The starting design is a 73-residue minibinder that lays its first strand alongside a strand of the mRNA interferase RelE, from the Terrabacteria group, and rests a helix against RelE's neighboring helices. All structures and binding outcomes here are computed, not measured.

Target sequence: MNYKLSFIKEAIQDYKALDGSQRKIVDKALKRILINPLPNTEGGYGKPLSNLSDSKLAGLMKIKLKSSGLRIVYKLEKSDDEVLVIIIGARAESKVYKDAEKRVAKLED

Starting design: MILRIFLYPLIPSLSGDEDYLTYPFKIEIEDDDGRIRFVANLRVDVKKSSEDAAPLFAINDRAFDAFDEYLAQ

Predicted starting complex, target first:
């Protein structure tokens, strides 16, 4: 599967805020996502943020990196073969949803 | 703004040093209007004995350096 790996600017800033050990953990997780970016309901690793097709969060997935407490939120664009990283970092569950909504809103045409 | 990394094909080639593999890749930087403002064909050399995630580690590192260079213009 030939997925592009993309980052919004905010996700690059998230990545830069990681220490060296956190970065290593995130990079290993990103490799796993690129191998199989599908949601966990379709044999992948990502937990969908919303099951509603017209939600602002449609197509967004979350992976929690238990060893570090870090989360990665990404959007899977199957039609473009693209994994777009939205959030990297430690966040409470409710804040993940709020931050994802905020960041995705900046991407809408 | 979006940094897009094209990992296809993630197929290494022989480098001049037999201990290393060269991974070519492309990046694009898209502005907020959806216009592509920067395109570069880049490469990283990764030691053959490196761990499984090392090629992606090196690619991301190089891509983010290029992104930082673009922003500094």
């Amino acid at each position: 599967m030939n997925y592009k790996l993309s980052f919004i600017k905010e996700a690059i800033q998230d990545y830069k805020a990681l220490d060296g050990s956190q970065r290593k953990i995130v990079d290993k997780a990103l490799k796993r996502i690129l191998i199989n970016p599908l949601p966990n309901t379709e044999g992948g690793y990502g937990k969908p943020l919303s099951n509603l097709s017209d939600s602002k969060l449609a197509g967004l997935m979350k992976i929690k990196l238990k060893s570090s407490g870090l989360r990665i939120v990404y959007k899977l664009e199957k039609s473009d073969d693209e994994v777009l990283v939205i959030i990297i970092g430690a966040r409470a569950e409710s804040k993940v949803y709020k931050d994802a909504e905020k960041r995705v809103a900046k991407l809408e045409d | 703004m979006i940094l897009r990394i094209f990992l296809y094909p993630l197929i290494p080639s022989l480098s001049g040093d037999e201990d290393y593999l060269t991974y070519p890749f492309k990046i694009e930087i898209e502005d907020d209007d959806g216009r592509i403002r920067f395109v570069a064909n880049l490469r990283v050399d990764v030691k053959k004995s490196s761990e499984d995630a090392a090629p992606l580690f090196a690619i991301n590192d190089r891509a983010f350096d290029a992104f930082d260079e673009y922003l500094a213009q």

The binder's M1, L3 and I5 form backbone hydrogen bonds with target K9, F7 and L5, respectively. On the binder's helix, L56 meets target L30, K31 and L34, while F64 covers target F7, I12 and Y15. Salt bridges join the binder's R4, E51, D52 and D68 to target E82, K28, K31 and K16, in that order. Each step makes one mutation in the baseline, the best binder so far, and is judged against it. Residues belong to the binder unless marked as the target's.

L3F: keep or toss, binding-wise? Either. Predicted binding is about the same, and the baseline retains leucine. Both residues hydrogen-bond through the backbone to target F7 and lie against target I12, so the larger ring seems to do the same job on this strand.

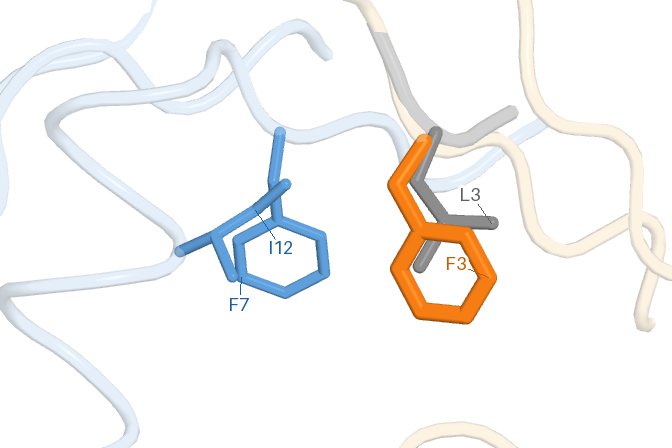
L3F beside target F7 and I12, with the old side chain gray, the new one orange and the target's residues blue. Dashes in these pictures mark polar contacts in a single prediction; the text counts only contacts that most of the models share.

Should M1D be avoided? Yes, predicted binding drops sharply. Methionine, just ahead of the first strand, makes a backbone hydrogen bond with target K9. With the short, charged aspartate there, the binder cannot be placed reliably, so no new contacts are available to explain the loss.

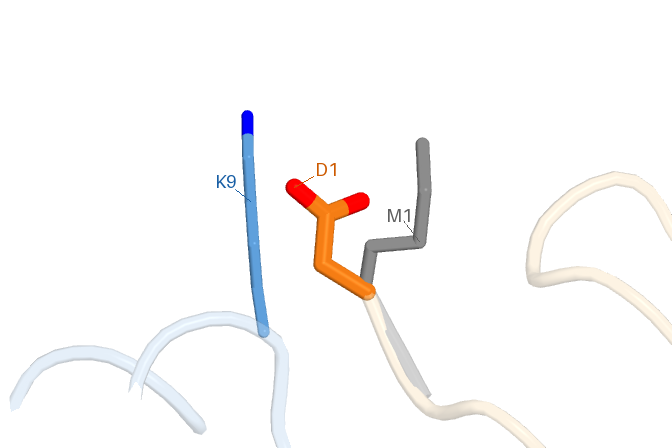
M1D with target K9.

Weaker or stronger: the binder with I5A? Weaker, by prediction. The strand keeps its backbone bond to target L5, but alanine does not reach target F7 as isoleucine does. Less nonpolar contact probably accounts for the decline, though neighboring contacts also rearrange.

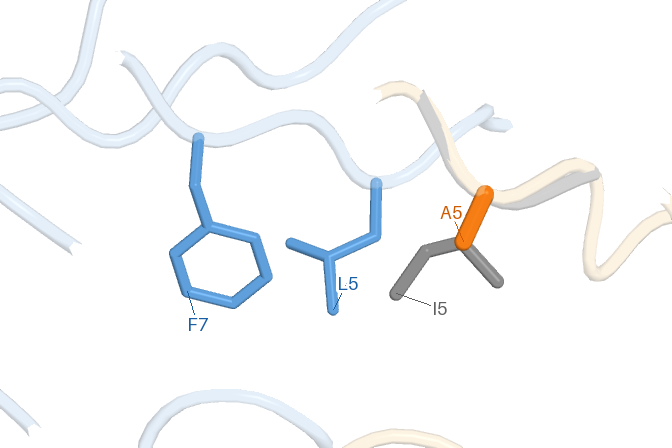
I5A with target L5 and F7.

Is binding lost with D68T? Yes, computed binding declines. This helix position trades a salt bridge with target K16 for contact with target Y15, and the binder shifts, separating I5 from target F7 and L7 from target L34. The charge pair may help hold the helix in place.

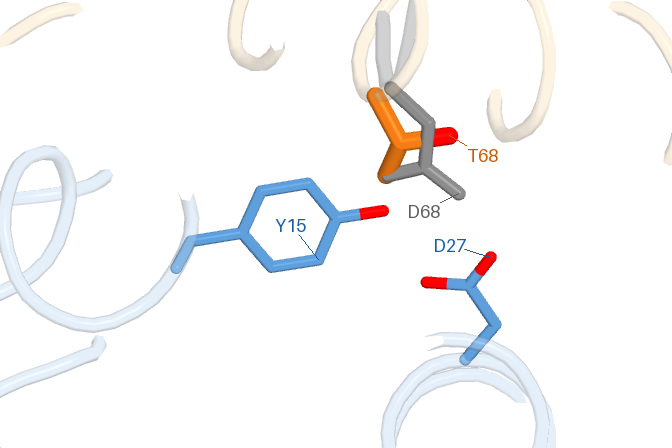
D68T with target Y15 and D27, the old binder laid onto the new pose.

Keep or toss M1W? Toss; modelled binding is far worse. Tryptophan preserves the backbone bond to target K9 and adds side-chain contact with target K9 and I12. However, the binder moves, and L56 leaves target L30 amid other changes. Fitting the bulky ring may disturb the wider interface.

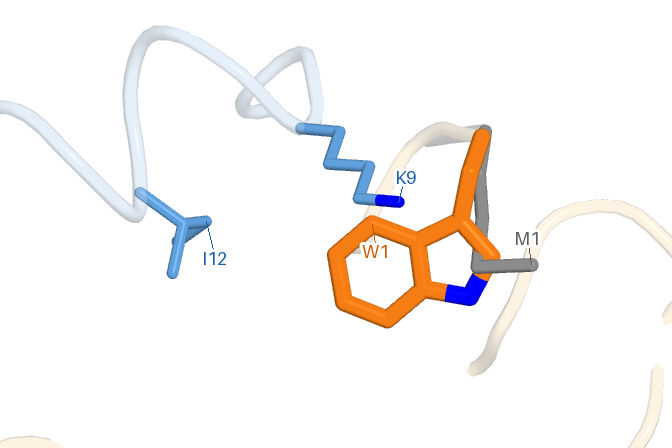
M1W with target K9 and I12.

Should F57W be avoided? Not necessarily; it is predicted to be neutral, and the baseline stays as it is. Like phenylalanine, tryptophan on this helix lies against target R23 and D27. It adds a hydrogen bond to that aspartate, which may be worth little more than the bonds to water it replaces.

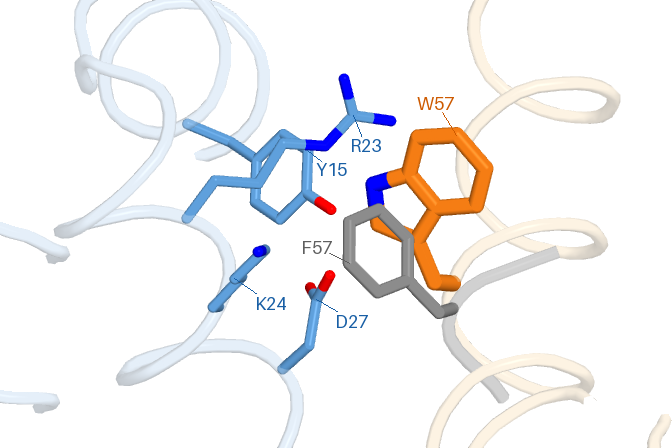
F57W with target Y15, R23, K24 and D27.

Is the binder weaker or stronger with P55F? Stronger, as computed, and this becomes the baseline. Proline has no consistent contact with the target, whereas phenylalanine rests against target K31. A lysine's long hydrocarbon stem is a good partner for a ring, and removing proline may also steady the binder's helix.

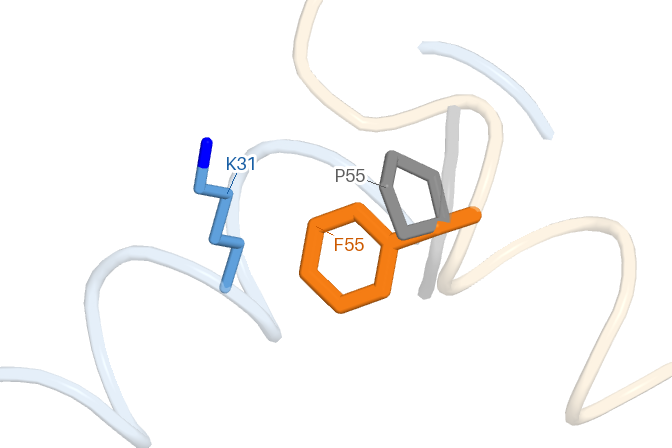
P55F with target K31.

Is binding lost with D61Q? No, a gain is predicted, and the mutation joins P55F in the baseline. Aspartate on the helix touches target R23 and forms a salt bridge with it; glutamine instead hydrogen-bonds to target Y15. A longer, neutral side chain may suit the edge of this aromatic patch better than a charge.

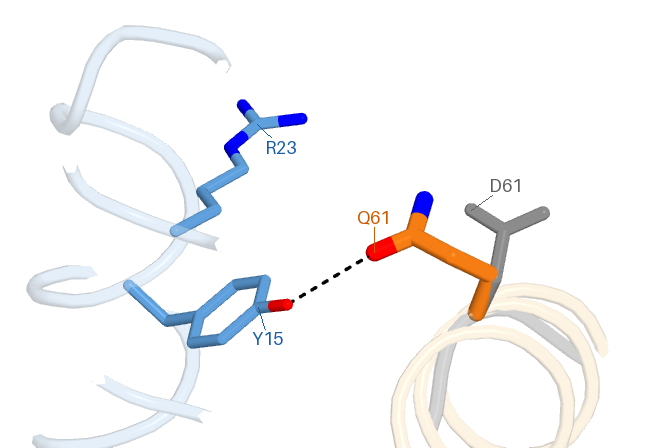
D61Q with target Y15 and R23.

M1I: keep or toss? Toss; predicted binding worsens greatly. Isoleucine makes the same backbone bond with target K9 as methionine, so the contacts do not explain the result. Acidic, aromatic and branched aliphatic replacements all fare badly here, suggesting that being hydrophobic is not enough.

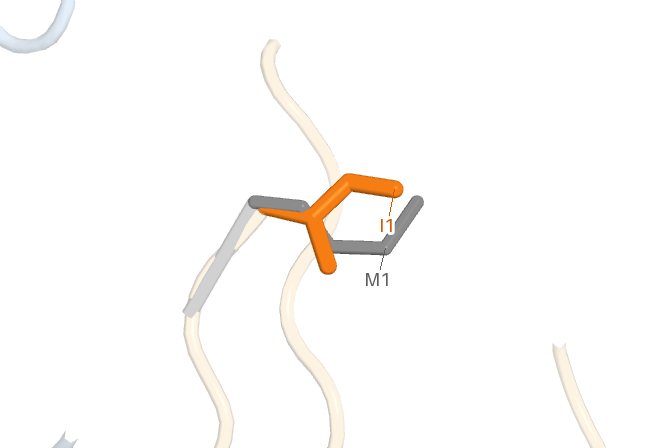
M1I, with no target residue close enough to be drawn.

Should L56Q be avoided? Yes, binding is expected to drop. Leucine on the helix nestles against target L30 and K31, while glutamine only grazes target L5, D27, K31 and L34. D52 also loses its backbone hydrogen bond to target K31. A polar amide is probably a poor match for this largely nonpolar spot.

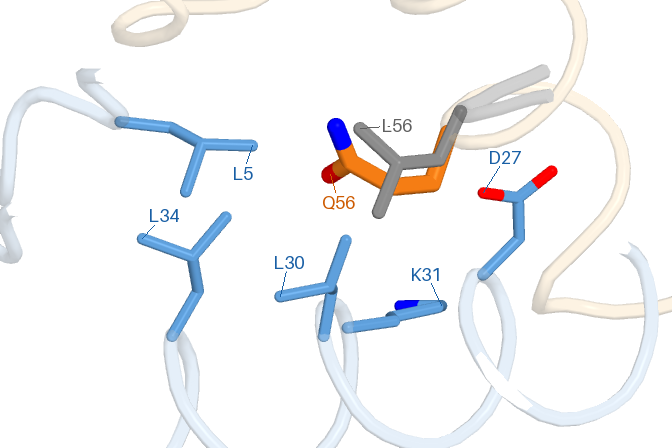
L56Q with target L5, D27, L30, K31 and L34.

Weaker or stronger: the binder with L7V? Weaker in the model. Leucine on the first strand lightly brushes target M1, Y3, L5 and L34, and the shorter valine no longer reaches target L5. Elsewhere, R4 loses contact with target S6, and N60 with target F7. Reach may matter here even though the direct contacts are faint.

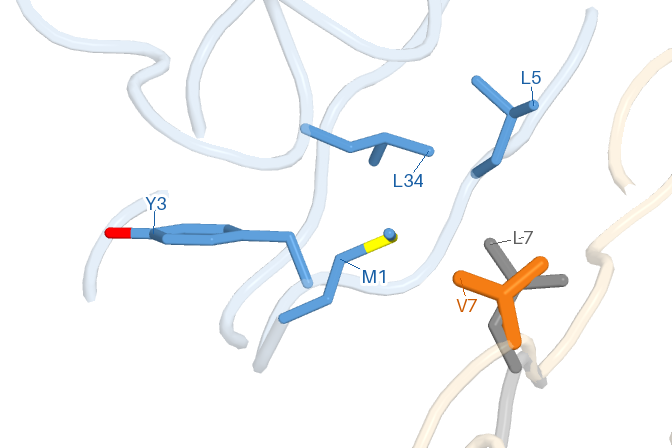
L7V with target M1, Y3, L5 and L34.

Is binding lost with L71M? No, it is predicted to be preserved, and the baseline keeps leucine. Either side chain only skims target K9, so this helix position seems too peripheral for a conservative swap to matter.

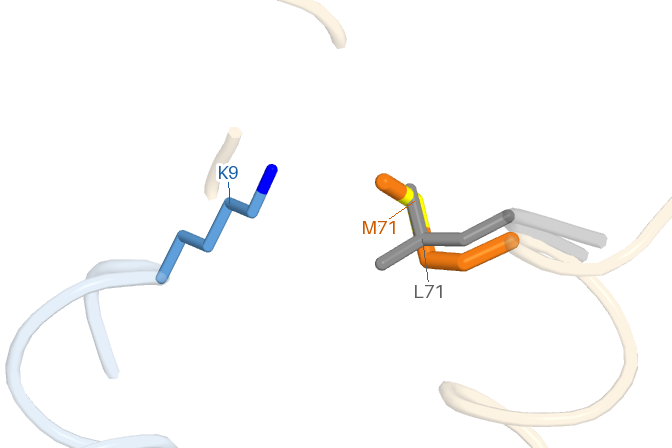
L71M with target K9.

Keep or toss R4A, as far as binding goes? Toss; computed binding worsens. Arginine extends from the strand across target K4 and S6 and forms a salt bridge with target E82. Alanine has only glancing contact with target K4, L5 and S6. Lost charge and lost packing could both contribute.

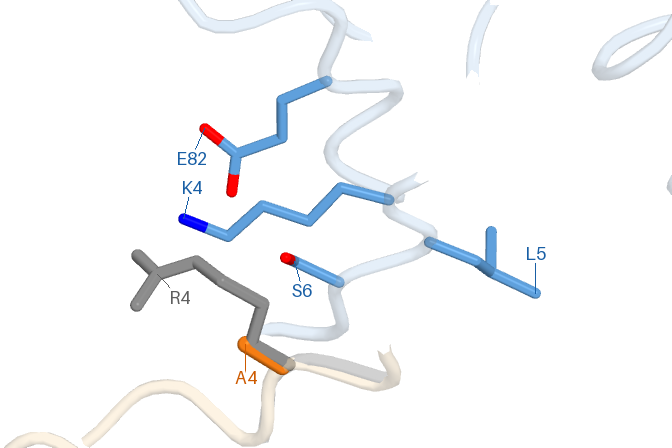
R4A with target K4, L5, S6 and E82.

Should L7R be avoided? Not necessarily; the prediction is neutral, so leucine stays. Arginine replaces leucine's faint contacts with hydrogen bonds to target N2 and the backbone of target Y3. Losses elsewhere, including R4's contact with target K4, may offset them. Position 7 apparently need not be hydrophobic.

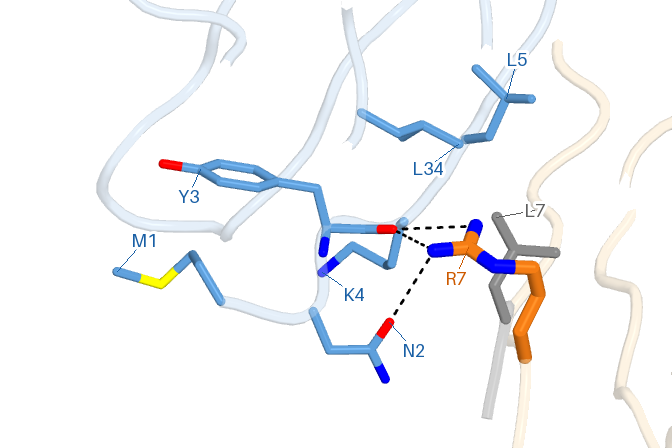
L7R with target M1, N2, Y3, K4, L5 and L34.

Does N60L make binding weaker or stronger? Stronger, by prediction, and the mutation enters the baseline. Asparagine on the helix touches target F7 and hydrogen-bonds to target D27. Leucine gives up that bond but lies against both target F7 and Y15. Covering these rings with a nonpolar side chain seems to outweigh the lost polar contact.

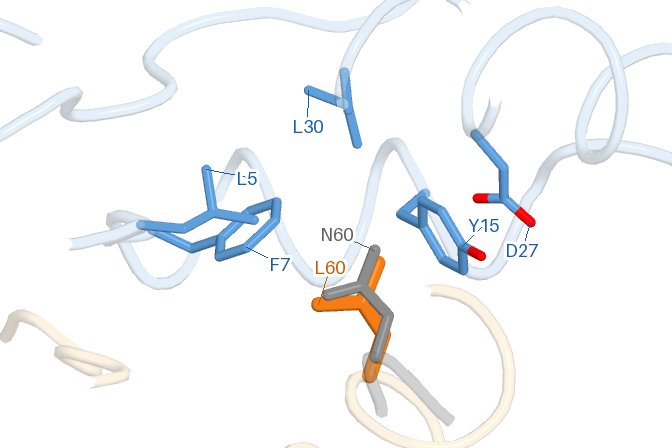
N60L with target L5, F7, Y15, D27 and L30.

Is binding lost with L7S? Yes, modelled binding declines steeply. In this baseline, leucine grazes target N2, Y3 and L34, while serine makes no lasting contact. R4, A53 and F55 also lose their packing against target K4, K28 and K31, respectively. Taken with valine and arginine, this suggests that a long side chain here helps seat the binder.

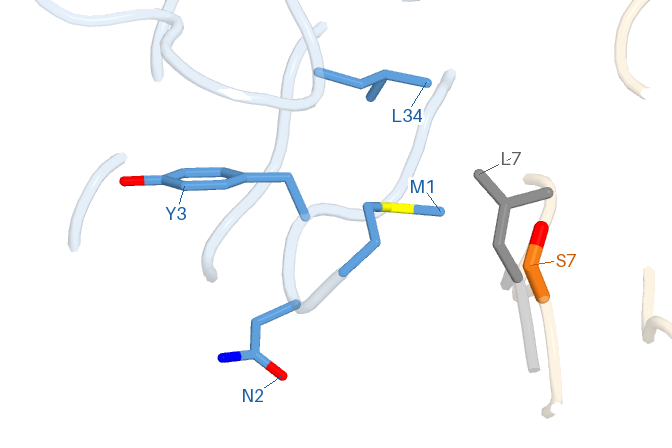
L7S with target M1, N2, Y3 and L34.

R4V: keep or toss? Toss; binding is predicted to worsen. Valine only brushes target L5, S6 and E82, giving up arginine's salt bridge and its close fit against target K4 and S6. Valine generally suits strands, yet it falls short as alanine does, which points to a need for length, charge or both.

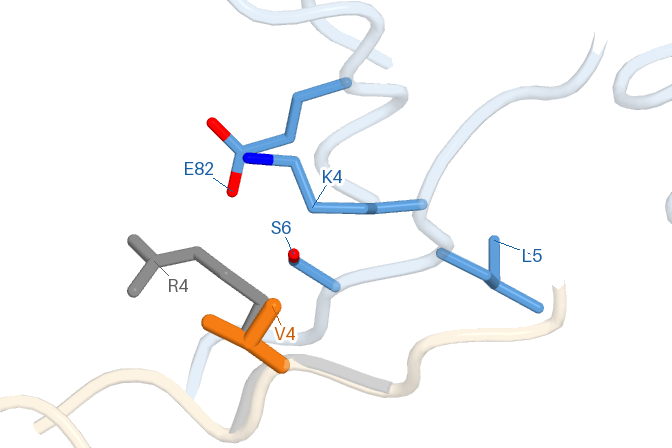
R4V with target K4, L5, S6 and E82.

Is L60V one to avoid? Not necessarily; computed binding is about level, and the baseline keeps leucine. Valine still contacts target F7 and Y15. With both aliphatic residues serving well where asparagine does less well, nonpolar character appears more important than exact size.

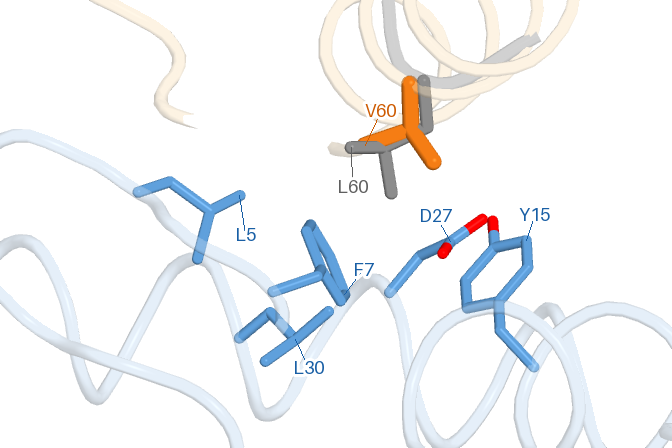
L60V with target L5, F7, Y15, D27 and L30.

Weaker or stronger: the binder with F57G? Neither, in the prediction, so phenylalanine remains. Its ring lies against target R23, whereas glycine scarcely reaches target Y15 and D27. Since neither enlarging nor removing the side chain makes much difference, this helix position probably contributes little.

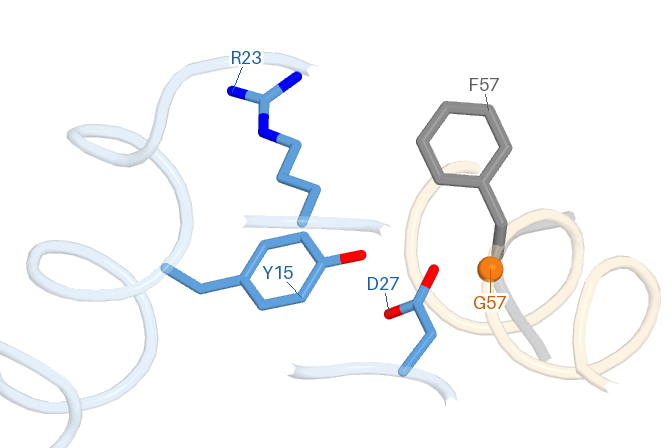
F57G with target Y15, R23 and D27.

The best design overall carries P55F, D61Q and N60L, and is predicted to bind far better than the start, with a confidently modelled interface.

Its sequence: MILRIFLYPLIPSLSGDEDYLTYPFKIEIEDDDGRIRFVANLRVDVKKSSEDAAFLFAILQRAFDAFDEYLAQ

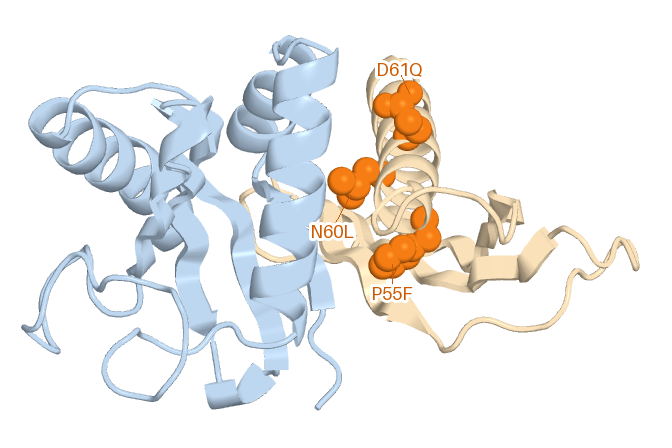
The whole final complex, with the target pale blue, the binder pale orange and the side chains changed by P55F, N60L and D61Q as orange spheres.

Against RelE, the predictions favor a strand that pairs with the backbone of target L5, F7 and K9. They prefer methionine at position 1, a long, positive arginine at 4 to reach target E82, a substantial nonpolar residue at 5 near target F7, and a long side chain such as leucine or arginine at 7.

On the helix, they favor phenylalanine at 55 against target K31, leucine at 56 against target L30 and K31, and leucine or valine at 60 over target F7 and Y15. Aspartate at 68 supplies the charge partner for target K16. Glutamine is preferred to aspartate at 61, although its hydrogen bond is not among the final model's contacts. F64 and F67 cover the area around target I12 but are untested, while positions 3, 57 and 71 tolerate the mutations tried. The predictions argue against replacing M1, shortening residues 4, 5 or 7, putting polar amides at 56 or 60, and removing the charge at 68.